Antibody swaps against 8-oxo-dGTP diphosphatase

The target is 8-oxo-dGTP diphosphatase from Gammaproteobacteria: MAVHVAVGVILDQDRNILLARRAPQSHQGGLWEFPGGKVEAGESLELALRRELREELGITIGRTSALLEITHDYGDKAVLLDVHMVWDFTGEAQGLEGQPLAWVAAEELTRYQFPAANVPIVDAVMKLFKG

The starting antibody Fv, numbered sequentially along each chain: VH: EVQLQQSGPELVKPGASVKMSCKASGYTSHSNKMHWVKQKPGQGLEWIGYINLNSGYTKYNEKFKGKATLTSDKSSSTAYMELSSLTSEDSAVYYCARLFLDFYWGQGTLVTVSA VL: DIVMTQSPATLSVTPGDRVSLSCRASQSVIFALHWYRQKSHESPRLLIKYANTLASGIPSRFSGSGSGSDFTLSINSVEPEDVGVYYCQNDLFGQLTFGSGTKLEIK

Folding the sequences together gives this model.
């Protein structure tokens, strides 16, 4: 059964995207990722995203839209990345779990290293504001 | 490039039901939602709902709950919409659309409800 | 729910004119706002995505501006092929919302 993961593409007023760096000891540590977390039983995607981003970053998300879904197979388990744009939020983003954060322009995303599962997200985000 | 091919026009009587199709072909994006949109003659665009072609999950505009039923066949990349208890208010062109990055629309299915 | 109000309802112009079409949202959509043109008997065609990004294959005479609640589609030199109805649209909260449309006509 696929693990359902909420993923936020969080924008500031300049359309920069928020990235967080994985802890060195975690799965694929040292790589960058879009913030988010597992959707719990009985929880909607929006509620999961709101809960995870409050816990990880100290922000309260506002307006969102669906962006894409990605299934990635790790062999013994599949993951469904359910990716949403987060257009606004209140509070100031901080790495409350100690994780480094970066605000990155879409065209600069290729300068960062991501887990393979996140590459389709990077591709989509880079295309959002290109014709 | 994605192409959305919709089924042909329908002429139906009041009280009947009609089922139309929308087949996606070409390169598949990671956006799995197929939206349906109504346009009455000479009028604007009205969202009916979407179906996720991968999971089968549906979301409806409250106005169309009970009127429209969305289904899909993942193996053929085809979405279906059934309209029930037809009245003259249901006479319209119905579009399917995948509204991600490049925003693809089908050619529309004309439904005419006539006594 | 978000209501999208477009003005004017109809705009009659001469080829070569510069025109502006307005879309106002009842609450902020930030820049999740898209513009379409629909020609008679055709499907809508995307012109501008995310307020100001020109869609692929669309002539540079089209441009979009605005954010929040107030948006403008501009055509800097109208051509006869630009006749049609123009719609704004947002996709917040897992829904699609369309504006009422602006009909562009040539005199």
């Amino acid at each position: 059964m696929a693990v359902h993961v909420a993923v936020g593409v969080i924008l500031d007023q300049d359309r920069n995207i928020l990235l967080a760096r994985r802890a060195p000891q975690s799965h694929q540590g040292g790589l960058w990722e879009f913030p988010g977390g597992k959707v719990e039983a009985g929880e909607s995607l929006e509620l999961a995203l709101r809960r995870e981003l409050r816990e990880e970053l100290g922000i309260t998300i506002g307006r969102t839209s669906a962006l894409l879904e990605i299934t990635h197979d790790y062999g013994d388990k599949a993951v469904l990345l359910d990716v949403h744009m987060v257009w606004d939020f209140t509070g100031e983003a901080q790495g409350l779990e100690g994780q480094p954060l970066a605000w990155v322009a879409a065209e600069e995303l290729t300068r960062y290293q991501f887990p393979a599962a996140n590459v389709p997200i990077v591709d989509a985000v880079m295309k959002l504001f290109k014709g | 490039e994605v192409q959305l091919q919709q089924s042909g026009p329908e002429l139906v009587k009041p009280g009947a039901s009609v089922k139309m199709s929308c087949k996606a072909s070409g390169y598949t994006s990671h956006s799995n939602k197929m939206h349906w949109v109504k346009q009455k003659p000479g009028q604007g665009l009205e969202w009916i709902g979407y179906i996720n072609l991968n999971s089968g999950y549906t979301k409806y505009n409250e106005k169309f709950k009970g009127k429209a039923t969305l289904t899909s066949d993942k193996s053929s990349s085809t979405a279906y919409m059934e309209l029930s208890s037809l009245t003259s208010e249901d006479s319209a062109v119905y579009y399917c659309a995948r509204l991600f990055l490049d925003f693809y629309w089908g050619q529309g299915t004309l439904v005419t409800v006539s006594a | 729910d978000i209501v999208m109000t477009q003005s004017p309802a109809t705009l009659s112009v001469t080829p070569g004119d510069r025109v502006s079409l307005s879309c106002r949202a009842s609450q902020s959509v930030i820049f999740a706002l898209h513009w379409y043109r629909q020609k008679s008997h055709e499907s809508p065609r995307l012109l501008i995505k995310y307020a100001n990004t020109l869609a692929s294959g669309i002539p540079s005479r089209f441009s979009g501006s605005g954010s929040g609640s107030d948006f403008t589609l501009s055509i800097n030199s109208v051509e006869p092929e630009d006749v049609g109805v123009y719609y704004c649209q947002n996709d917040l909260f897992g829904q699609l919302t369309f504006g009422s449309g602006t009909k562009l006509e040539i005199k």

All structures and binding effects here come from computation rather than measurement.

What happens on swapping light-chain serine 28 to glycine, phenylalanine 31 to tyrosine and phenylalanine 93 to arginine?

Prediction: The mutant is expected to be a far weaker binder, and cannot be placed reliably. Originally, light-chain Phe31 rests against target Leu11, Arg15, Trp87 and Phe129, and light-chain Phe93 against target Arg63. The new arginine may repel Arg63, though no swap is tested alone.

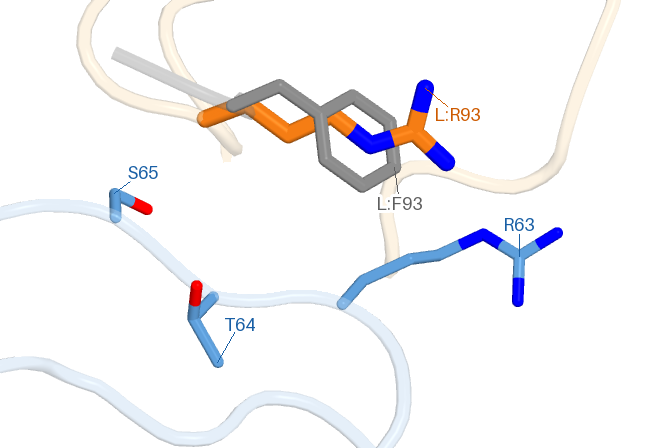
Light-chain phenylalanine 93 (gray) to arginine (orange), overlaid on the earlier pose beside target Arg63, Thr64 and Ser65 (blue). The close-ups each come from a single predicted structure, whose polar contacts are dashed; the text counts only contacts that most of the models share.

What about heavy-chain threonine 28 to aspartate and histidine 30 to threonine, with light-chain asparagine 52 to aspartate and aspartate 91 to threonine?

Prediction: The combination is computed to be highly unfavorable. Heavy-chain His30 lies against target Leu68, Ile70 and Pro120 and shares a backbone hydrogen bond with Glu69. Threonine may be too short for that patch, but no dependable pose shows this.

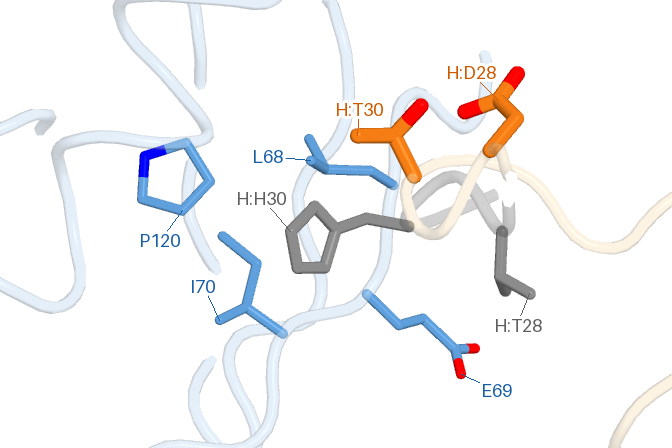
Heavy-chain histidine 30 to threonine and threonine 28 to aspartate, with target Leu68, Glu69, Ile70 and Pro120.

How does heavy-chain histidine 30 to threonine fare with light-chain aspartate 91 to threonine and leucine 92 to phenylalanine?

Prediction: This is a much poorer predicted binder, again without a trustworthy pose. Light-chain Leu92 originally touches target Arg63 and Trp87, although the swaps shared with the previous mutant are also suspects.

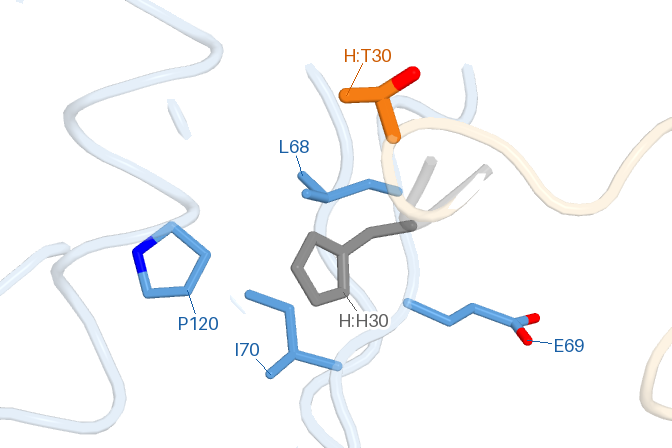
Heavy-chain histidine 30 to threonine, near target Leu68, Ile70 and Pro120.

What follows from heavy-chain lysine 33 to tyrosine and tyrosine 57 to phenylalanine, plus light-chain phenylalanine 93 to asparagine?

Prediction: The predicted effect is strongly positive, making this the best design so far. Heavy-chain Tyr33 settles against target Ala66, which lysine only grazed; a ring plausibly suits that nonpolar spot. Light-chain Asn93 loses packing on target Arg63 but keeps the backbone bond to Thr64. Heavy-chain residue 57 makes no lasting contact either way.

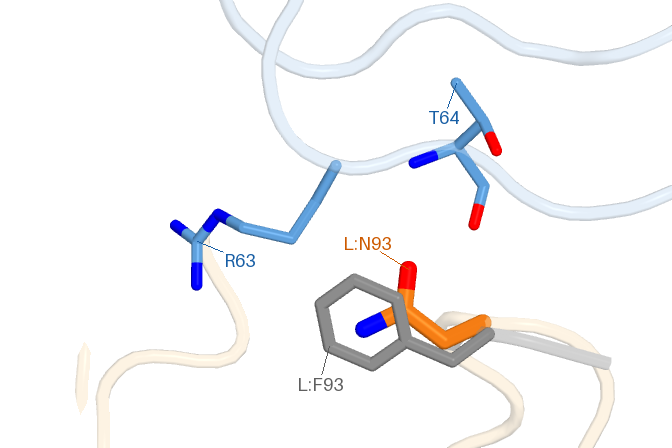
Light-chain phenylalanine 93 to asparagine, beside target Arg63 and Thr64.

From there, what do heavy-chain asparagine 52 to lysine and light-chain tyrosine 50 to isoleucine and asparagine 52 to methionine do?

Prediction: Expected binding is about unchanged, and the swaps are not kept. Heavy-chain Lys52 replaces a hydrogen bond to target Glu69 with a salt bridge. Light-chain Met52 trades a hydrogen bond to target Arg15 for packing, while light-chain Ile50 still covers target Trp87, Leu128 and Phe129.

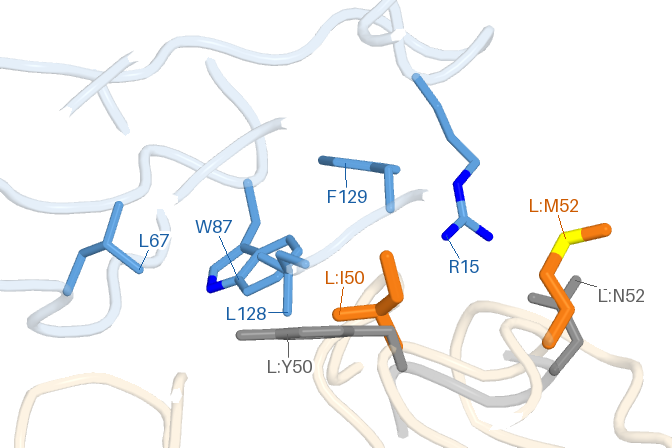
Light-chain tyrosine 50 to isoleucine and asparagine 52 to methionine, with target Arg15, Trp87, Leu128 and Phe129.

What comes of heavy-chain histidine 30 to threonine with light-chain asparagine 52 to aspartate and leucine 92 to phenylalanine?

Prediction: A much weaker binder is expected. Heavy-chain Thr30 only brushes target Leu68, Glu69 and Pro120, losing histidine's packing and backbone bond. That may outweigh the new salt bridge from light-chain Asp52 to target Arg15. Light-chain Phe92 keeps leucine's partners.

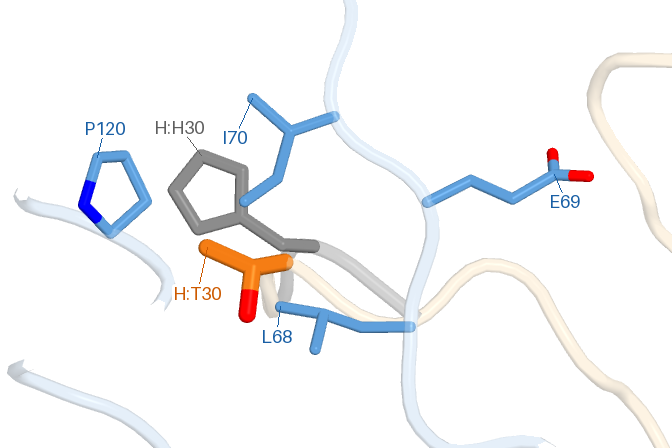
Heavy-chain histidine 30 to threonine, alongside target Leu68, Glu69 and Pro120.

What if the swaps are heavy-chain asparagine 52 to tyrosine and asparagine 54 to leucine, with light-chain asparagine 52 to glycine?

Prediction: The computed effect is roughly neutral, so the best design so far stands. In a shifted pose, heavy-chain Tyr52 hydrogen-bonds to target His4 as well as Glu69, and heavy-chain Leu54 reaches target Leu80. Losses may offset this: light-chain Gly52 releases target Arg15, and heavy-chain His30 stops packing against target Leu68 and Pro120.

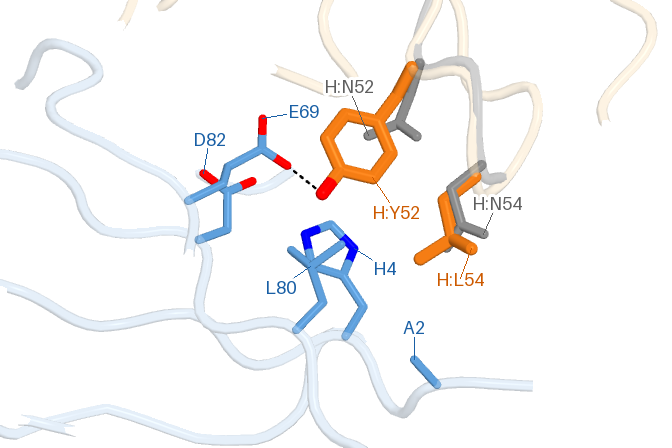
Heavy-chain asparagine 52 to tyrosine and asparagine 54 to leucine, overlaid in the new pose with target His4, Glu69 and Leu80.

How about heavy-chain histidine 30 to threonine, phenylalanine 100 to arginine and leucine 101 to lysine, with light-chain asparagine 93 to serine?

Prediction: The predicted effect is sharply negative. Heavy-chain Phe100 and Leu101 had covered a largely hydrophobic target patch including Leu67, Leu68, Ala124 and Leu128, which probably disfavors charges. The antibody now sits differently, with heavy-chain Arg100 near the like-charged target Arg15.

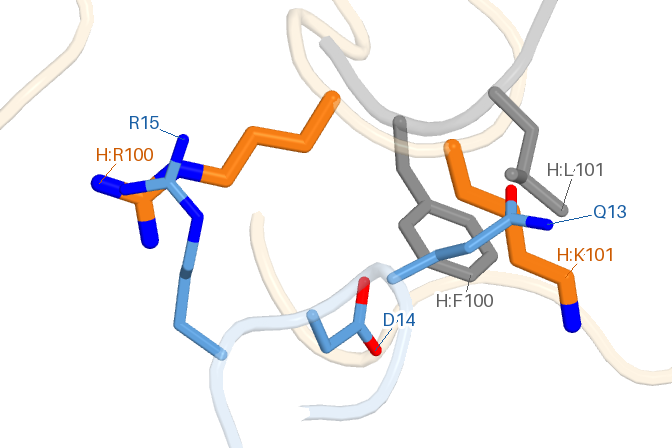
Heavy-chain phenylalanine 100 to arginine and leucine 101 to lysine, overlaid in the new pose with target Gln13 and Arg15.

What results from light-chain tyrosine 50 to proline, alanine 51 to valine, threonine 53 to valine and asparagine 93 to arginine?

Prediction: These swaps are computed to be very unfavorable, and the pose is uncertain. Proline could distort the light-chain loop that covers target Trp87, Leu128 and Phe129, and arginine could again repel target Arg63.

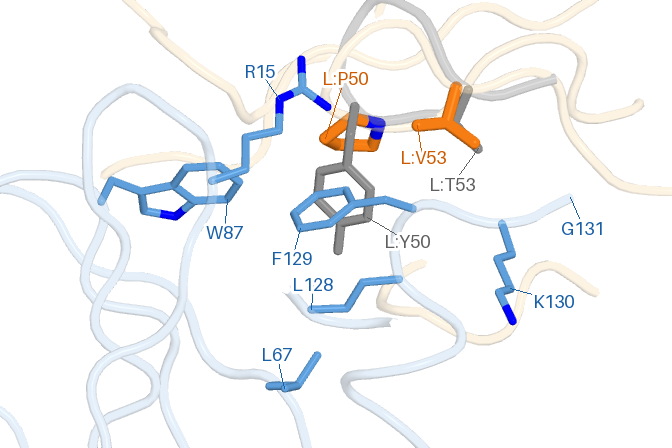
Light-chain tyrosine 50 to proline and threonine 53 to valine, overlaid on the earlier pose with target Trp87, Leu128 and Phe129.

What is the effect of heavy-chain phenylalanine 100 to isoleucine with light-chain isoleucine 30 to lysine and threonine 53 to isoleucine?

Prediction: The mutant is a better predicted binder and becomes the best design so far. Each swapped residue packs less, so local contacts do not explain this. The benefit may lie elsewhere: heavy-chain Asp102 gains a salt bridge to target Lys127, and light-chain Gln27 a hydrogen bond to target Arg63.

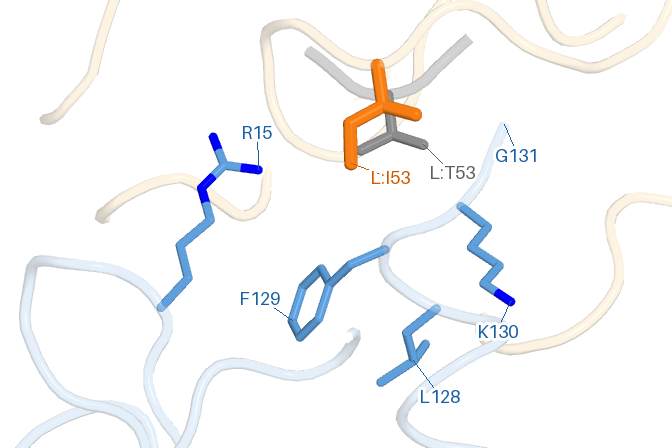
Light-chain threonine 53 to isoleucine, near target Leu128, Phe129 and Lys130.

On that design, what do heavy-chain asparagine 54 to aspartate and light-chain serine 56 to asparagine and glycine 94 to valine do?

Prediction: Far weaker binding is expected. Light-chain Val94 loses glycine's backbone hydrogen bond to target Thr64, perhaps because a side chain restricts the loop. Heavy-chain Asp54 loses a faint contact with target Glu69, whose charge it shares.

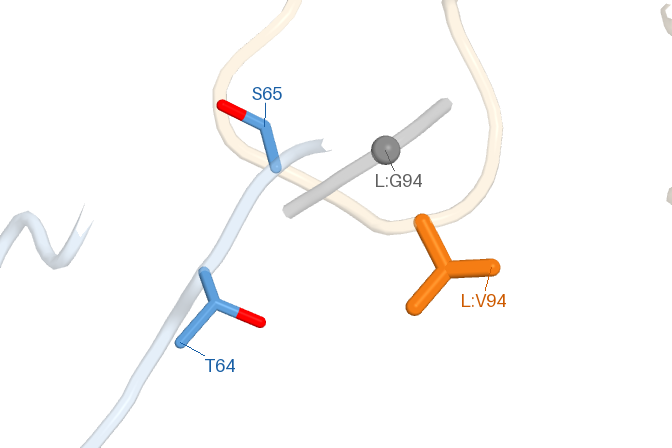
Light-chain glycine 94 to valine, beside target Thr64 and Ser65.

How do heavy-chain serine 31 to threonine and asparagine 32 to tyrosine fare with light-chain glycine 94 to phenylalanine?

Prediction: They give a far poorer predicted binder. Light-chain Phe94 gains packing against target Leu45, Glu46 and His84 but forfeits the backbone bond to Thr64. Heavy-chain Asn52 and Asp102 lose their bonds to target Glu69 and Lys127, respectively. The added bulk apparently costs more than it supplies.

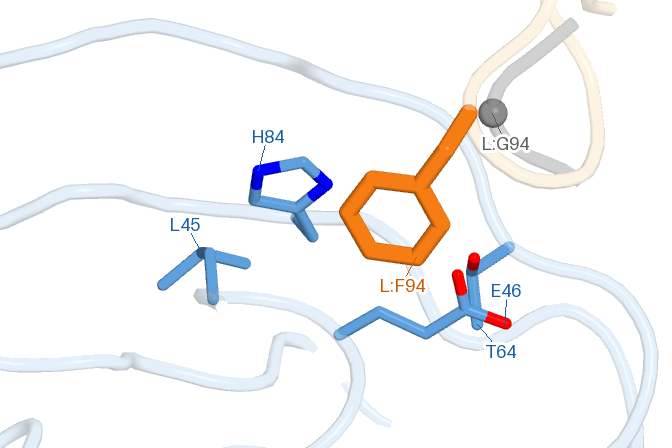
Light-chain glycine 94 to phenylalanine, overlaid in the new pose with target Leu45, Glu46, Thr64 and His84.

What about light-chain serine 28 to lysine, lysine 30 to leucine, tyrosine 50 to leucine and asparagine 93 to aspartate?

Prediction: Computed binding hardly changes, and the mutant is set aside. Light-chain Asp93 forms a salt bridge with target Arg63, light-chain Leu30 packs more closely, and the other swaps preserve their contacts. Lost hydrogen bonds from light-chain Gln27 and Gly94 may cancel the gains.

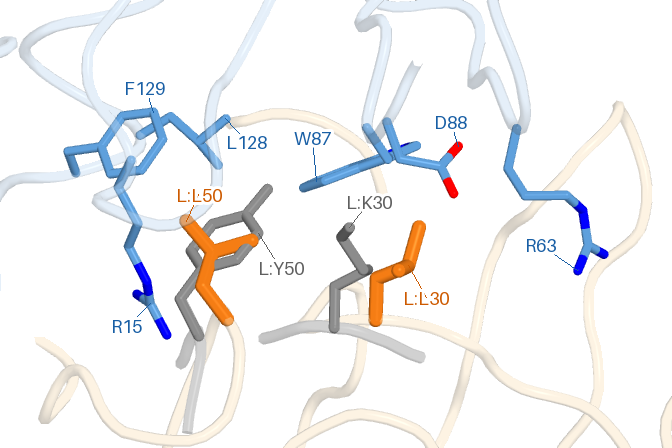
Light-chain tyrosine 50 to leucine and lysine 30 to leucine, with target Arg63, Trp87, Asp88 and Leu128.

What happens with heavy-chain asparagine 52 to histidine, asparagine 54 to arginine, leucine 99 to isoleucine and isoleucine 100 to glycine?

Prediction: The set is computed to be favorable and is carried forward. The pose shifts, and heavy-chain His52 and Asn32 both pack against and hydrogen-bond to target Glu69, while heavy-chain Arg54 reaches target Leu80. These gains seem to outweigh the lost packing of heavy-chain His30 and salt bridge of heavy-chain Asp102.

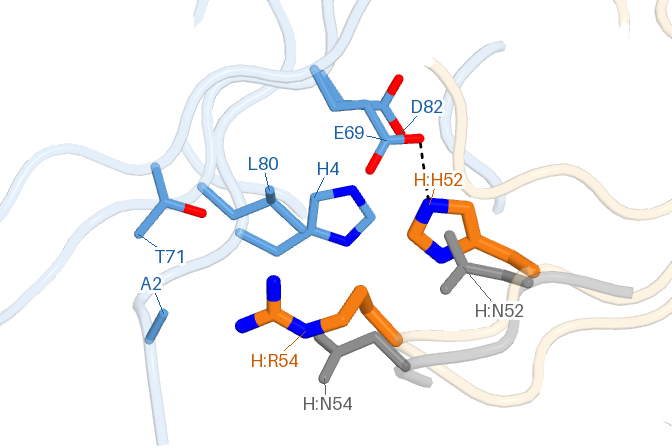
Heavy-chain asparagine 52 to histidine and asparagine 54 to arginine, overlaid in the new pose with target Glu69 and Leu80.

What follows from heavy-chain histidine 30 to threonine, histidine 52 to asparagine and phenylalanine 57 to tyrosine?

Prediction: The predicted effect is negative. Target Glu69 loses its contact with heavy-chain residue 52 and a backbone hydrogen bond from heavy-chain Asn32, which a new salt bridge from heavy-chain Arg54 apparently cannot replace. Heavy-chain Tyr57 keeps packing against target Ser44 but not Glu43.

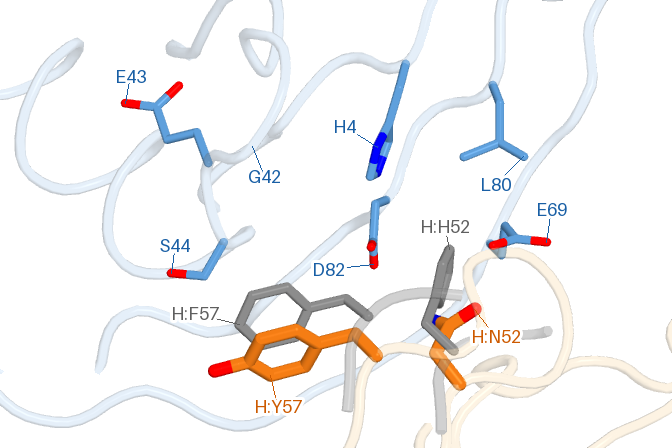
Heavy-chain histidine 52 to asparagine and phenylalanine 57 to tyrosine, with target Glu43, Ser44 and Glu69.

The best design overall combines the three retained sets of swaps and is expected to be a far stronger binder than the start: VH: EVQLQQSGPELVKPGASVKMSCKASGYTSHSNYMHWVKQKPGQGLEWIGYIHLRSGFTKYNEKFKGKATLTSDKSSSTAYMELSSLTSEDSAVYYCARIGLDFYWGQGTLVTVSA VL: DIVMTQSPATLSVTPGDRVSLSCRASQSVKFALHWYRQKSHESPRLLIKYANILASGIPSRFSGSGSGSDFTLSINSVEPEDVGVYYCQNDLNGQLTFGSGTKLEIK

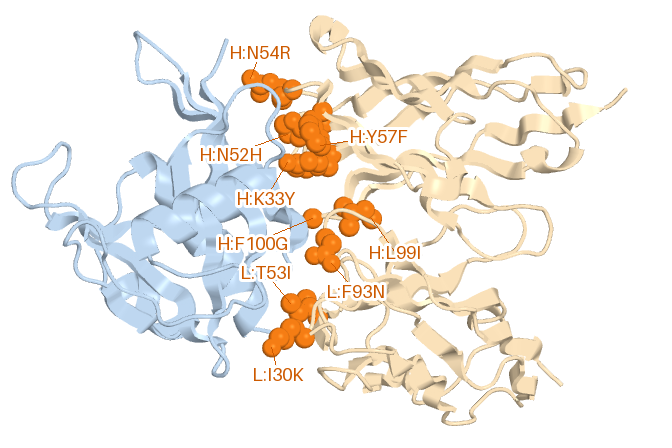
The final complex, with the target pale blue, the antibody pale orange and side chains differing from the start as orange spheres.

What does this target want? Because the swaps come in groups, single-position lessons are inferences. On the heavy chain, the predictions favor hydrogen-bonding Asn32 and His52 around target Glu69, Tyr33 against target Ala66, Asp82 and His84, and hydrophobic Leu101 against target Leu67, Ala124 and Leu128. The long heavy-chain Arg54 and aromatic Phe57 extend the packing.

On the light chain, they favor nonpolar side chains at 31, 32, 50 and 92 around target Trp87, with isoleucine or leucine tolerated in place of Tyr50, and asparagine or aspartate at 93 for backbone pairing with target Thor64. They disfavor combinations containing threonine at heavy-chain 30, positive charges at heavy-chain 100 and 101, proline at light-chain 50, arginine at light-chain 93, or bulk in place of light-chain Gly94.